The target is a DUF3861 family protein from Gammaproteobacteria.

Target sequence (residues named without a prefix): MAKHNQYRVIVEQISDDNQAIKALSFEYEDREDLFKTIEAIGDHSEIDKGQAPRLTLALRLLGPMMMAERKHELFKDFIPHFKTFMQNLKSKVKSAKPAS

Starting antibody Fv (heavy chain H: and light chain L:, each numbered sequentially): VH: EVQLVESGGGLVQPGGSLRLSCAASGFDFINYTMNWVRQAPGKGLEWVGEIKTELHSYTTHYAESVKGRFTISRDDSKNSLYLQMNSLKTEDTAVYYCARNYLFLWIPGKPQKNTDPWGQGTTVTVSS VL: DIVMTQTPLSLSVTPGQPASISCKSSQSLLKGDDDTILNWVLQKPGQSPQRLIYEASIRDSGVPDRFSGSGSGTDFTLKISRVEAEDVGVYYCMQSLKRLTFGQGTKLEIK

Predicted complex (target, then binder):
């Protein structure tokens, strides 16, 4: 059985006094380690480090969902472009890391 | 169904202590700031205090009339809210309710009834 | 803290007649353009409070359509188009934009 990490995502709309007034809560499984991926993208992608959590979470949520629904008309023609984007991102991260 | 059930009330002498409990069911307790609210005989509703979620570090706030004497805690694994009342005074005599903050909560695939029931309350009487 | 002020504090109504209860907050309850964190609660004699209206104007499930909420910002109104005997009790407005606060209550009685 392949290892899956379990994550909970909570998005809150907060008031001026930091009080939650709306929320979205869901769980998902991912084979990837989200927090290690955030660090790698933040450290090695040349994308602003403060944006790495936002970017990485968006990609980890979107990618597997699209692949599960790959025949859907919204995703079918987009998936090749998404794969190219992911390949380019991974290449940039790998080329920035020193060989150990 | 969404339920809140208070317990632990009783008769106690001034200076005594009680611990109230609130059992929650039918909703995602971990997402809600929880409150204790009381109602003295013949009076309106009075906020006692709040405890926020784990995401907000379980921060607590209290009404001035109870600060230093009452402590709110929660156990998210048991869907339970607690009120520890120490140094009780006669003016603490009331029906005590637990109440969740209003929150528009969206959980995909798990529709939630947008009802917000109050429990029956638990009565605390502080009398010599 | 946000102070909630209700008027009137007591209301005596002939069955079948309308009733109106005002609630004013000391601060705006809007977040963004549309979110109003204002609830109306009824406590019937001998019972626990029950929510009637949330987000200023949305009726809870099972609440008769003779109840309506309106208003925004700092001024809110609860209306009962035709008061019935089961409507007696104390009505509270409340907010949770900040620390939870309540109006003083409006006692509705039948004449």
């Amino acid at each position: 059985m392949a290892k899956h990490n379990q994550y909970r995502v909570i998005v809150e709309q907060i008031s001026d006094d930091n009080q939650a007034i709306k929320a979205l809560s869901f769980e998902y499984e991912d084979r990837e380690d989200l927090f290690k991926t955030i660090e790698a993208i933040g450290d090695h992608s040349e994308i602003d480090k403060g944006q790495a959590p936002r970017l990485t979470l968006a990609l980890r949520l979107l990618g597997p969902m699209m692949m599960a629904e790959r025949k859907h008309e919204l995703f079918k023609d987009f998936i090749p472009h998404f794969k190219t984007f992911m390949q380019n991102l991974k290449s940039k991260v790998k080329s920035a890391k020193p060989a150990s | 169904e969404v339920q809140l059930v208070e317990s632990g009330g009783g008769l106690v002498q001034p200076g005594g202590s009680l611990r109230l409990s609130c059992a929650a069911s039918g909703f995602d307790f971990i997402n809600y700031t929880m409150n204790w609210v009381r109602q003295a005989p013949g009076k309106g509703l009075e906020w006692v205090g709040e405890i926020k979620t784990e995401l907000h570090s379980y921060t607590t706030h209290y009404a001035e009339s109870v600060k230093g004497r009452f402590t709110i805690s929660r156990d998210d694994s048991k869907n339970s809210l607690y009120l520890q009342m120490n140094s009780l005074k006669t003016e603490d005599t009331a029906v005590y309710y637990c109440a969740r903050n209003y929150l528009f909560l969206w959980i995909p695939g798990k529709p939630q009834k947008n009802t917000d029931p109050w429990g029956q309350g638990t009565t605390v009487t502080v009398s010599s | 803290d946000i102070v909630m002020t209700q008027t009137p504090l007591s209301l005596s109504v002939t069955p079948g007649q309308p009733a109106s209860i005002s609630c004013k907050s000391s601060q705006s309850l809007l977040k963004g353009d549309d979110d109003t964190i204002l609830n109306w609660v009824l406590q019937k004699p001998g019972q626990s409070p029950q929510r009637l209206i949330y987000e200023a104007s949305i009726r809870d499930s099972g609440v008769p359509d003779r109840f309506s909420g309106s208003g925004s910002g700092t001024d809110f109104t609860l209306k009962i188009s035709r008061v019935e005997a089961e409507d007696v009790g104390v009505y509270y407005c409340m907010q949770s934009l900040k620390r939870l606060t309540f109006g003083q209550g409006t006692k509705l009685e039948i004449k």

All structures and binding effects described here are computed predictions, not experimental measurements.

## Asparagine at H:56

What does H:H56->N do to the starting design, our first parent sequence? It is predicted to destabilize the complex and is not kept. The histidine, in CDR-H2, hydrogen bonds to E12 on a target strand. Asparagine can also donate hydrogen bonds but may be too short here, though the variant cannot be placed reliably enough to tell.

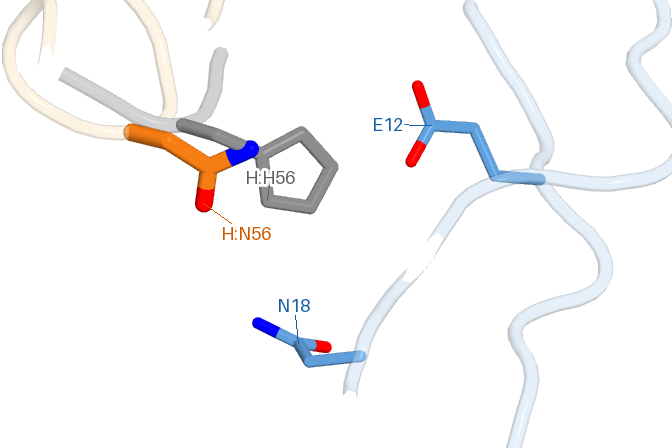
H:H56->N near E12 and N18, overlaid on the parent's pose, with the old side chain gray, the new one orange and target residues blue. The close-ups each come from a single predicted structure, whose polar contacts are dashed; a bond that most other predictions lack is treated as absent in the text.

## Lysine at H:104

How does CDR-H3 take a positive charge, with H:F104->K? Computed binding goes up, and this variant becomes the parent sequence. Both residues form backbone hydrogen bonds with I21 and A23 and rest against K22. Lysine brings a like charge close to K22, so the local contacts do not explain the gain. A new hydrogen bond elsewhere, from H:E50 to Q19, may contribute.

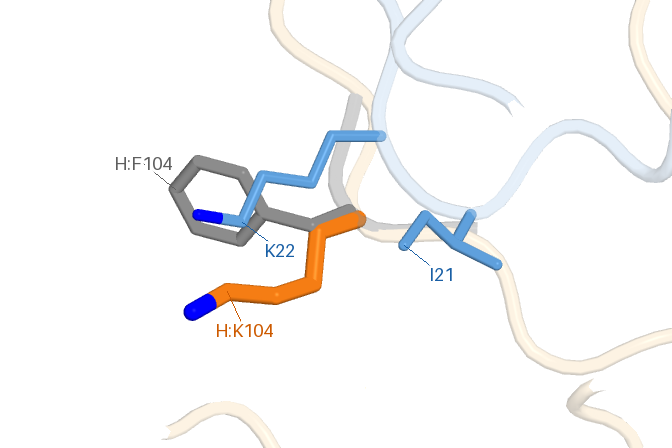
H:F104->K beside target residues I21 and K22.

## Tyrosine at H:101

What happens when H:N101->Y puts a ring near the base of CDR-H3? The substitution is predicted to diminish binding sharply and is dropped. The asparagine only grazes Q19 in a target loop, yet with tyrosine no dependable binding arrangement emerges. A light contact, it seems, need not mean there is room for a larger side chain.

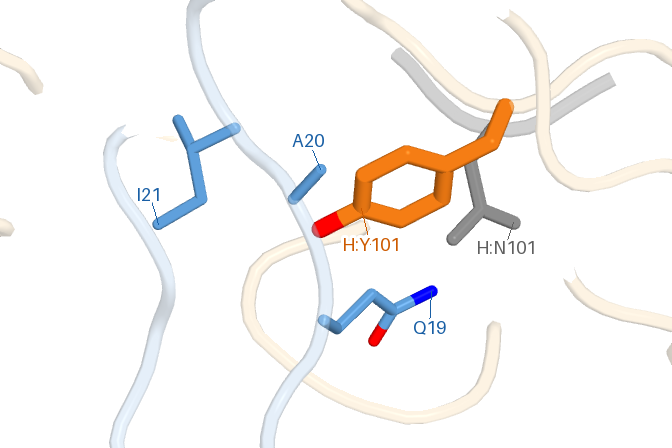
H:N101->Y with target residues Q19, A20 and I21.

## Polar side chains at H:55 and L:98

Does H:L55->N/L:K98->T shift the balance? Computed binding stays about level, so the parent sequence stands. In CDR-H2, asparagine replaces leucine's packing against E12 with a hydrogen bond. In CDR-L3, threonine keeps lysine's contact with D17 and adds a backbone hydrogen bond to Q19. The new bonds may only repay the cost of taking polar groups out of water.

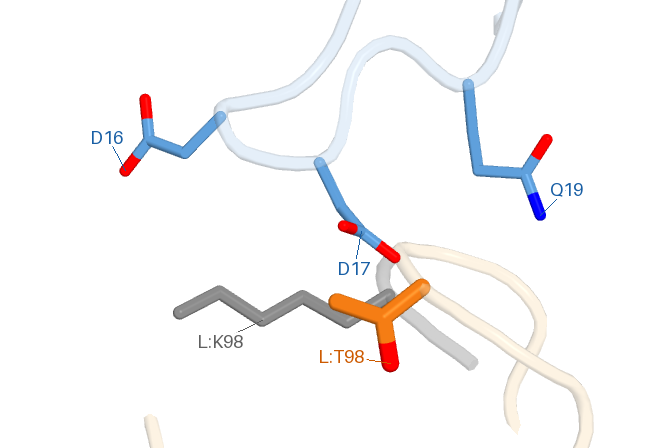
L:K98->T near target residues D16, D17 and Q19.

## Proline at H:55

What about H:L55->P on its own? The predicted stability of the complex hardly changes, and leucine stays. Proline gives up the packing against E12 and merely brushes I10. Together with the asparagine variant, this suggests that little depends on the side chain at H:55.

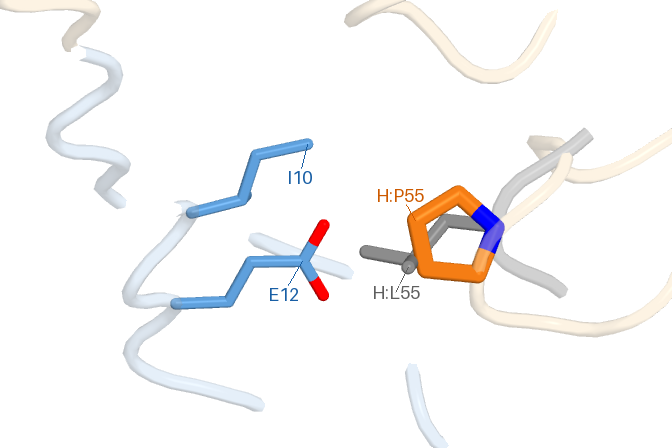
H:L55->P with target residues I10 and E12.

## Valine at H:108, glutamine at L:35

How does H:P108->V/L:D35->Q fare across CDR-H3 and CDR-L1? The pair is predicted to diminish binding and is set aside. Unlike proline, valine has a backbone NH to donate, and it gains a backbone hydrogen bond with S25, keeping contact with F26 but losing L24. Glutamine trades aspartate's salt bridge to K22 for faint contacts with Q13, I21 and K22. The lost charge pair is a plausible cause, but neither substitution is tested alone.

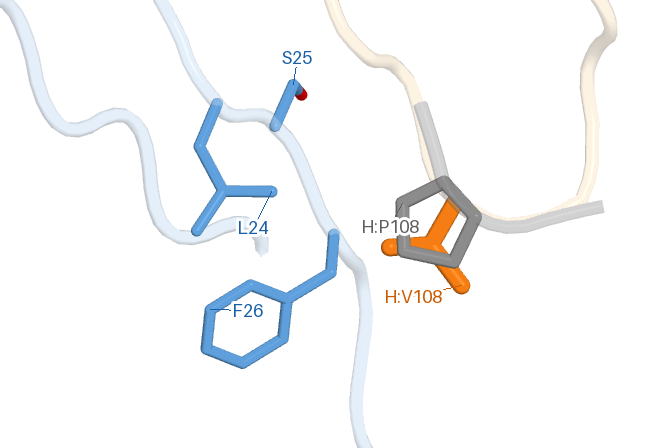
H:P108->V alongside target residues L24, S25 and F26.

## Tryptophan at H:103

What comes of enlarging a hydrophobic CDR-H3 residue with H:L103->W? Computed binding goes down steeply, so leucine remains. It lies against A20, I21, K22 and A23, where the target's loop runs into a strand. The tryptophan variant has no trustworthy modelled position, perhaps because its broad, rigid rings cannot fit the space that leucine fills.

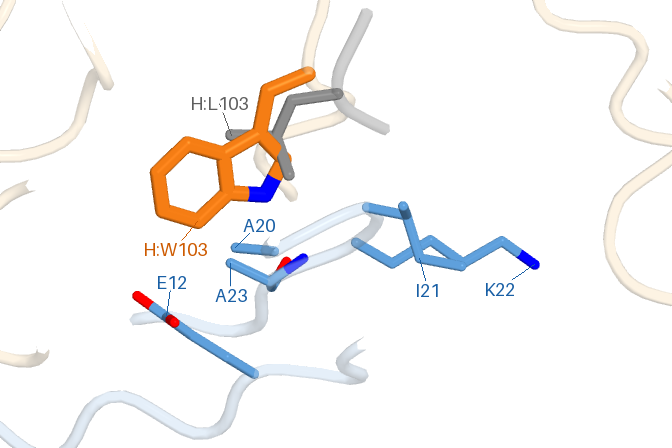
H:L103->W among target residues E12, A20, I21, K22 and A23.

## Phenylalanine at H:105, serine at H:106

What if H:L105->F/H:W106->S moves the aromatic side chain back one position? This is predicted to destabilize the complex severely, and the parent sequence is unchanged. In the parent, H:L105 touches A23, while H:W106 covers L24 and pairs its backbone with A23 and S25. The variant's contacts are too uncertain to read. Losing tryptophan's large surface, crowding A23 with phenylalanine, or both could be responsible.

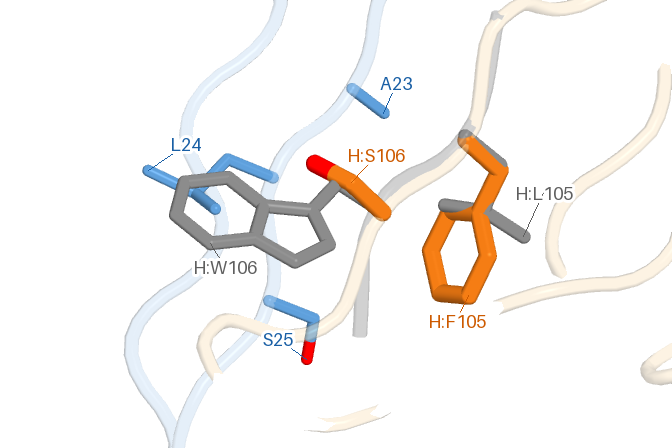
H:L105->F/H:W106->S opposite target residues A23, L24 and S25.

## Threonine at H:104

Does removing the charge beside K22 with H:K104->T make a difference? Computed binding goes down, and lysine is retained. Threonine preserves the backbone bonds to I21 and A23 and the contact with K22, so the cause may lie elsewhere.

The H:E50 bond to Q19 disappears, as do the contacts of H:P108 with L24 and L:L97 with S15. In exchange, H:I30 meets R8, L:K31 meets S15 and H:K52 bonds to Q19. That reshuffle may be a net loss.

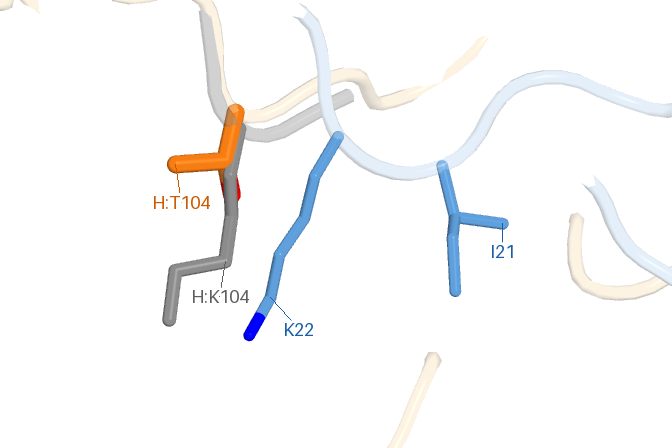
H:K104->T next to target residues I21 and K22.

## Phenylalanine at L:31, glutamate at L:35

How does CDR-L1 respond to L:K31->F/L:D35->E? The pair is predicted to boost binding, and both substitutions enter the parent sequence. Lysine touches I21 and hydrogen bonds to the I14 backbone, whereas phenylalanine gives up that bond and spreads across Q13, I14, S15, I21 and K22. The longer glutamate keeps the K22 salt bridge and adds packing against that residue. Elsewhere, H:N101 gains a hydrogen bond to Q19.

Burying more surface while preserving the charge pair probably helps, though the credit cannot be divided between the substitutions.

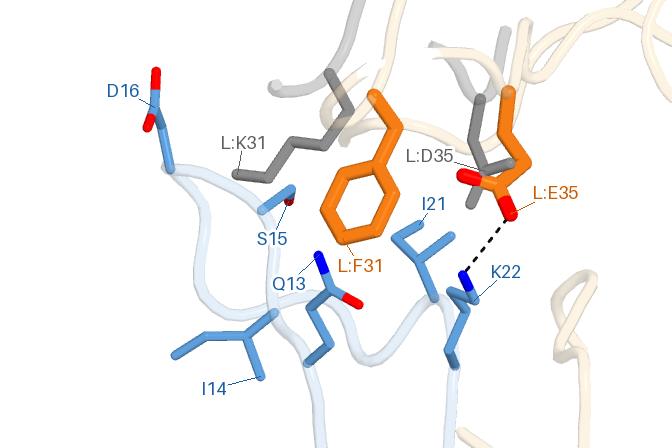
L:K31->F/L:D35->E with target residues Q13, I14, S15, D16, I21 and K22.

## Serine at H:103

What does a small polar side chain do in H:L103->S? It is predicted to diminish binding greatly and is not carried forward. Serine offers little to replace leucine's packing from A20 to A23, and the variant finds no convincing placement. Given the tryptophan result, this position appears to need a hydrophobic side chain of moderate size.

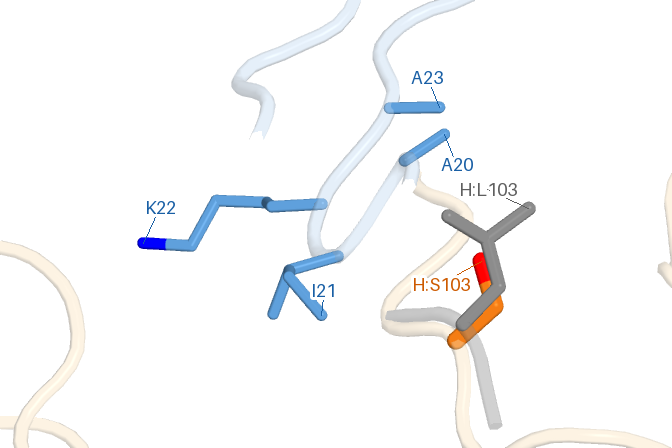
H:L103->S facing target residues A20, I21, K22 and A23.

## Threonine at H:104, valine at H:105

Beta-branched residues are common in strands, so how does H:K104->T/H:L105->V perform? Computed binding goes down a long way, and neither substitution is kept. The parent residues pair with the backbone of I21 and A23 and lean on K22 and A23, but the variant cannot be positioned with confidence. Threonine alone costs less in an earlier parent, which hints that the shorter valine, or the combination, is poorly tolerated.

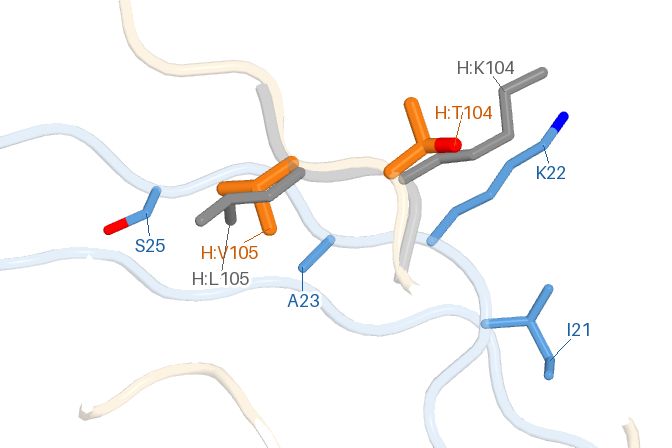
H:K104->T/H:L105->V near target residues I21, K22, A23 and S25.

## Phenylalanine at H:31, asparagine at H:108

What follows from H:N31->F/H:P108->N? This variant is predicted to stabilize the complex and becomes the parent sequence. In CDR-H1, asparagine scarcely reaches I10 and S25, while phenylalanine settles against both. At H:108, asparagine keeps proline's contact with F26, loses L24, and adds a backbone pairing with S25 and a hydrogen bond to the E27 backbone. Nearby, H:W106 gains contact with K22 and H:L103 loses A23.

The gain could come from the ring's packing, the longer run of bonds along the strand, or both. The earlier valine variant also makes the S25 bond, so that bond is no guarantee of improvement.

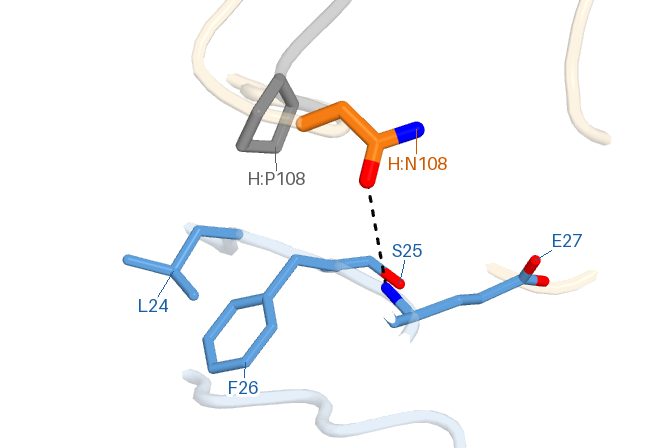
H:P108->N alongside target residues L24, S25, F26 and E27.

## Tyrosines at H:106 and H:107

How do neighboring tyrosines fare in H:W106->Y/H:I107->Y? They are predicted to destabilize the complex, so the parent sequence stays. H:Y106 keeps the backbone bonds to A23 and S25 and the contact with L24, but lacks tryptophan's contact with K22. H:Y107 presses against S25, which isoleucine only skims, and hydrogen bonds to E27, while H:L103 regains A23. Tryptophan's larger ring system may be worth more than these additions, though the paired change leaves that open.

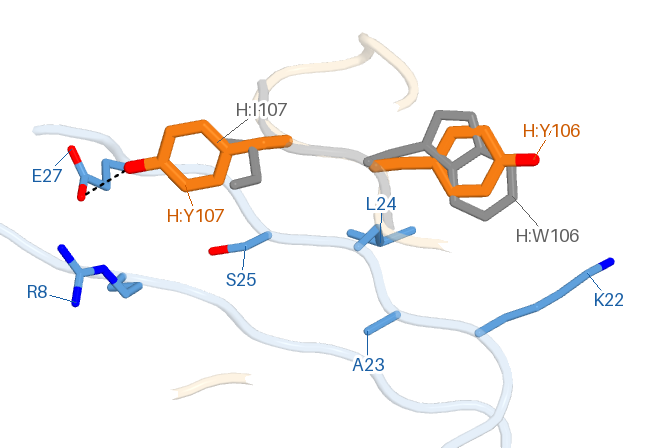
H:W106->Y/H:I107->Y with target residues R8, K22, A23, L24, S25 and E27.

## Threonine at H:104, aspartate at L:35

What happens when H:K104->T/L:E35->D shortens two side chains around K22? Computed binding is essentially unchanged, and the variant is not adopted. Threonine keeps lysine's backbone bonds and its contact with K22. Aspartate holds the salt bridge, although both L:35 and L:F31 stop packing against K22. The contacts do not explain why threonine is tolerated here, but its effect seems to depend on the surrounding sequence.

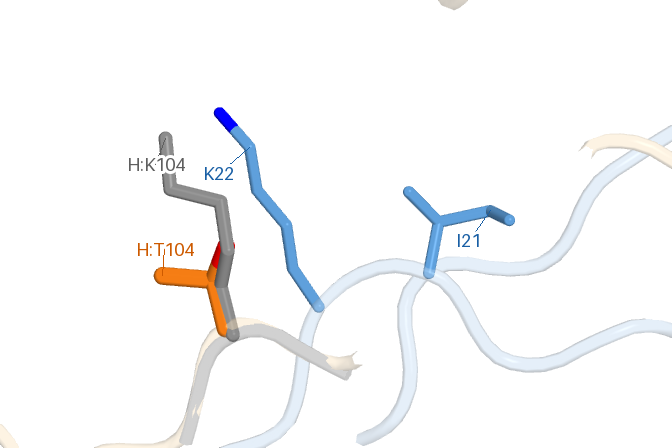
H:K104->T beside target residues I21 and K22.

## What this target wants from a binder

The best design carries H:N31->F/H:F104->K/H:P108->N/L:K31->F/L:D35->E. Its computed binding is far better than that of the starting design, and its interface is modelled with moderate confidence.

Final sequence: VH: EVQLVESGGGLVQPGGSLRLSCAASGFDFIFYTMNWVRQAPGKGLEWVGEIKTELHSYTTHYAESVKGRFTISRDDSKNSLYLQMNSLKTEDTAVYYCARNYLKLWINGKPQKNTDPWGQGTTVTVSS VL: DIVMTQTPLSLSVTPGQPASISCKSSQSLLFGDDETILNWVLQKPGQSPQRLIYEASIRDSGVPDRFSGSGSGTDFTLKISRVEAEDVGVYYCMQSLKRLTFGQGTKLEIK

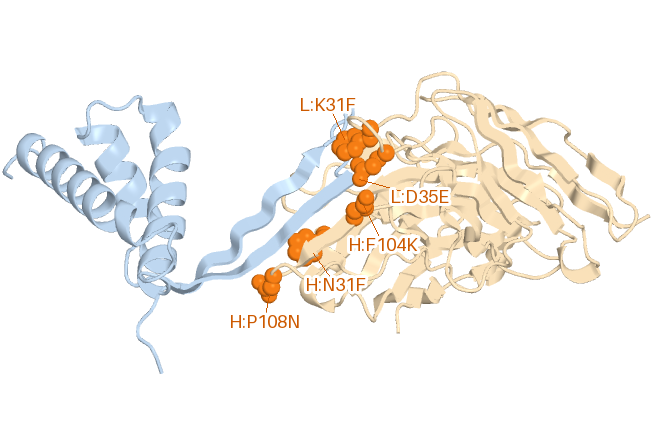
The whole final complex, with the target pale blue, the binder pale orange and side chains that differ from the start as orange spheres.

The predictions favor a CDR-H3 that runs along the target strand from I21 to E27, pairing backbone to backbone through H:104, H:106 and H:108. The preferred side chains are leucine at H:103 and H:105, lysine at H:104, tryptophan at H:106 and asparagine at H:108. Around this core, they favor phenylalanines at H:31 and L:31 to cover target surface, and an acidic residue at L:35 to pair with K22. Apart from H:103 and H:104, these preferences rest on paired substitutions.

The predictions also favor keeping H:H56 for its hydrogen bond to E12 and the compact H:N101 beside Q19, while H:55 tolerates variety. They argue against bulky rings at H:101 or H:103, a small polar residue at H:103 and, less certainly, smaller side chains at H:105 or H:106. Extra hydrogen bonds alone do not reliably raise computed binding, so they are best sought where the hydrophobic packing and the K22 salt bridge stay intact.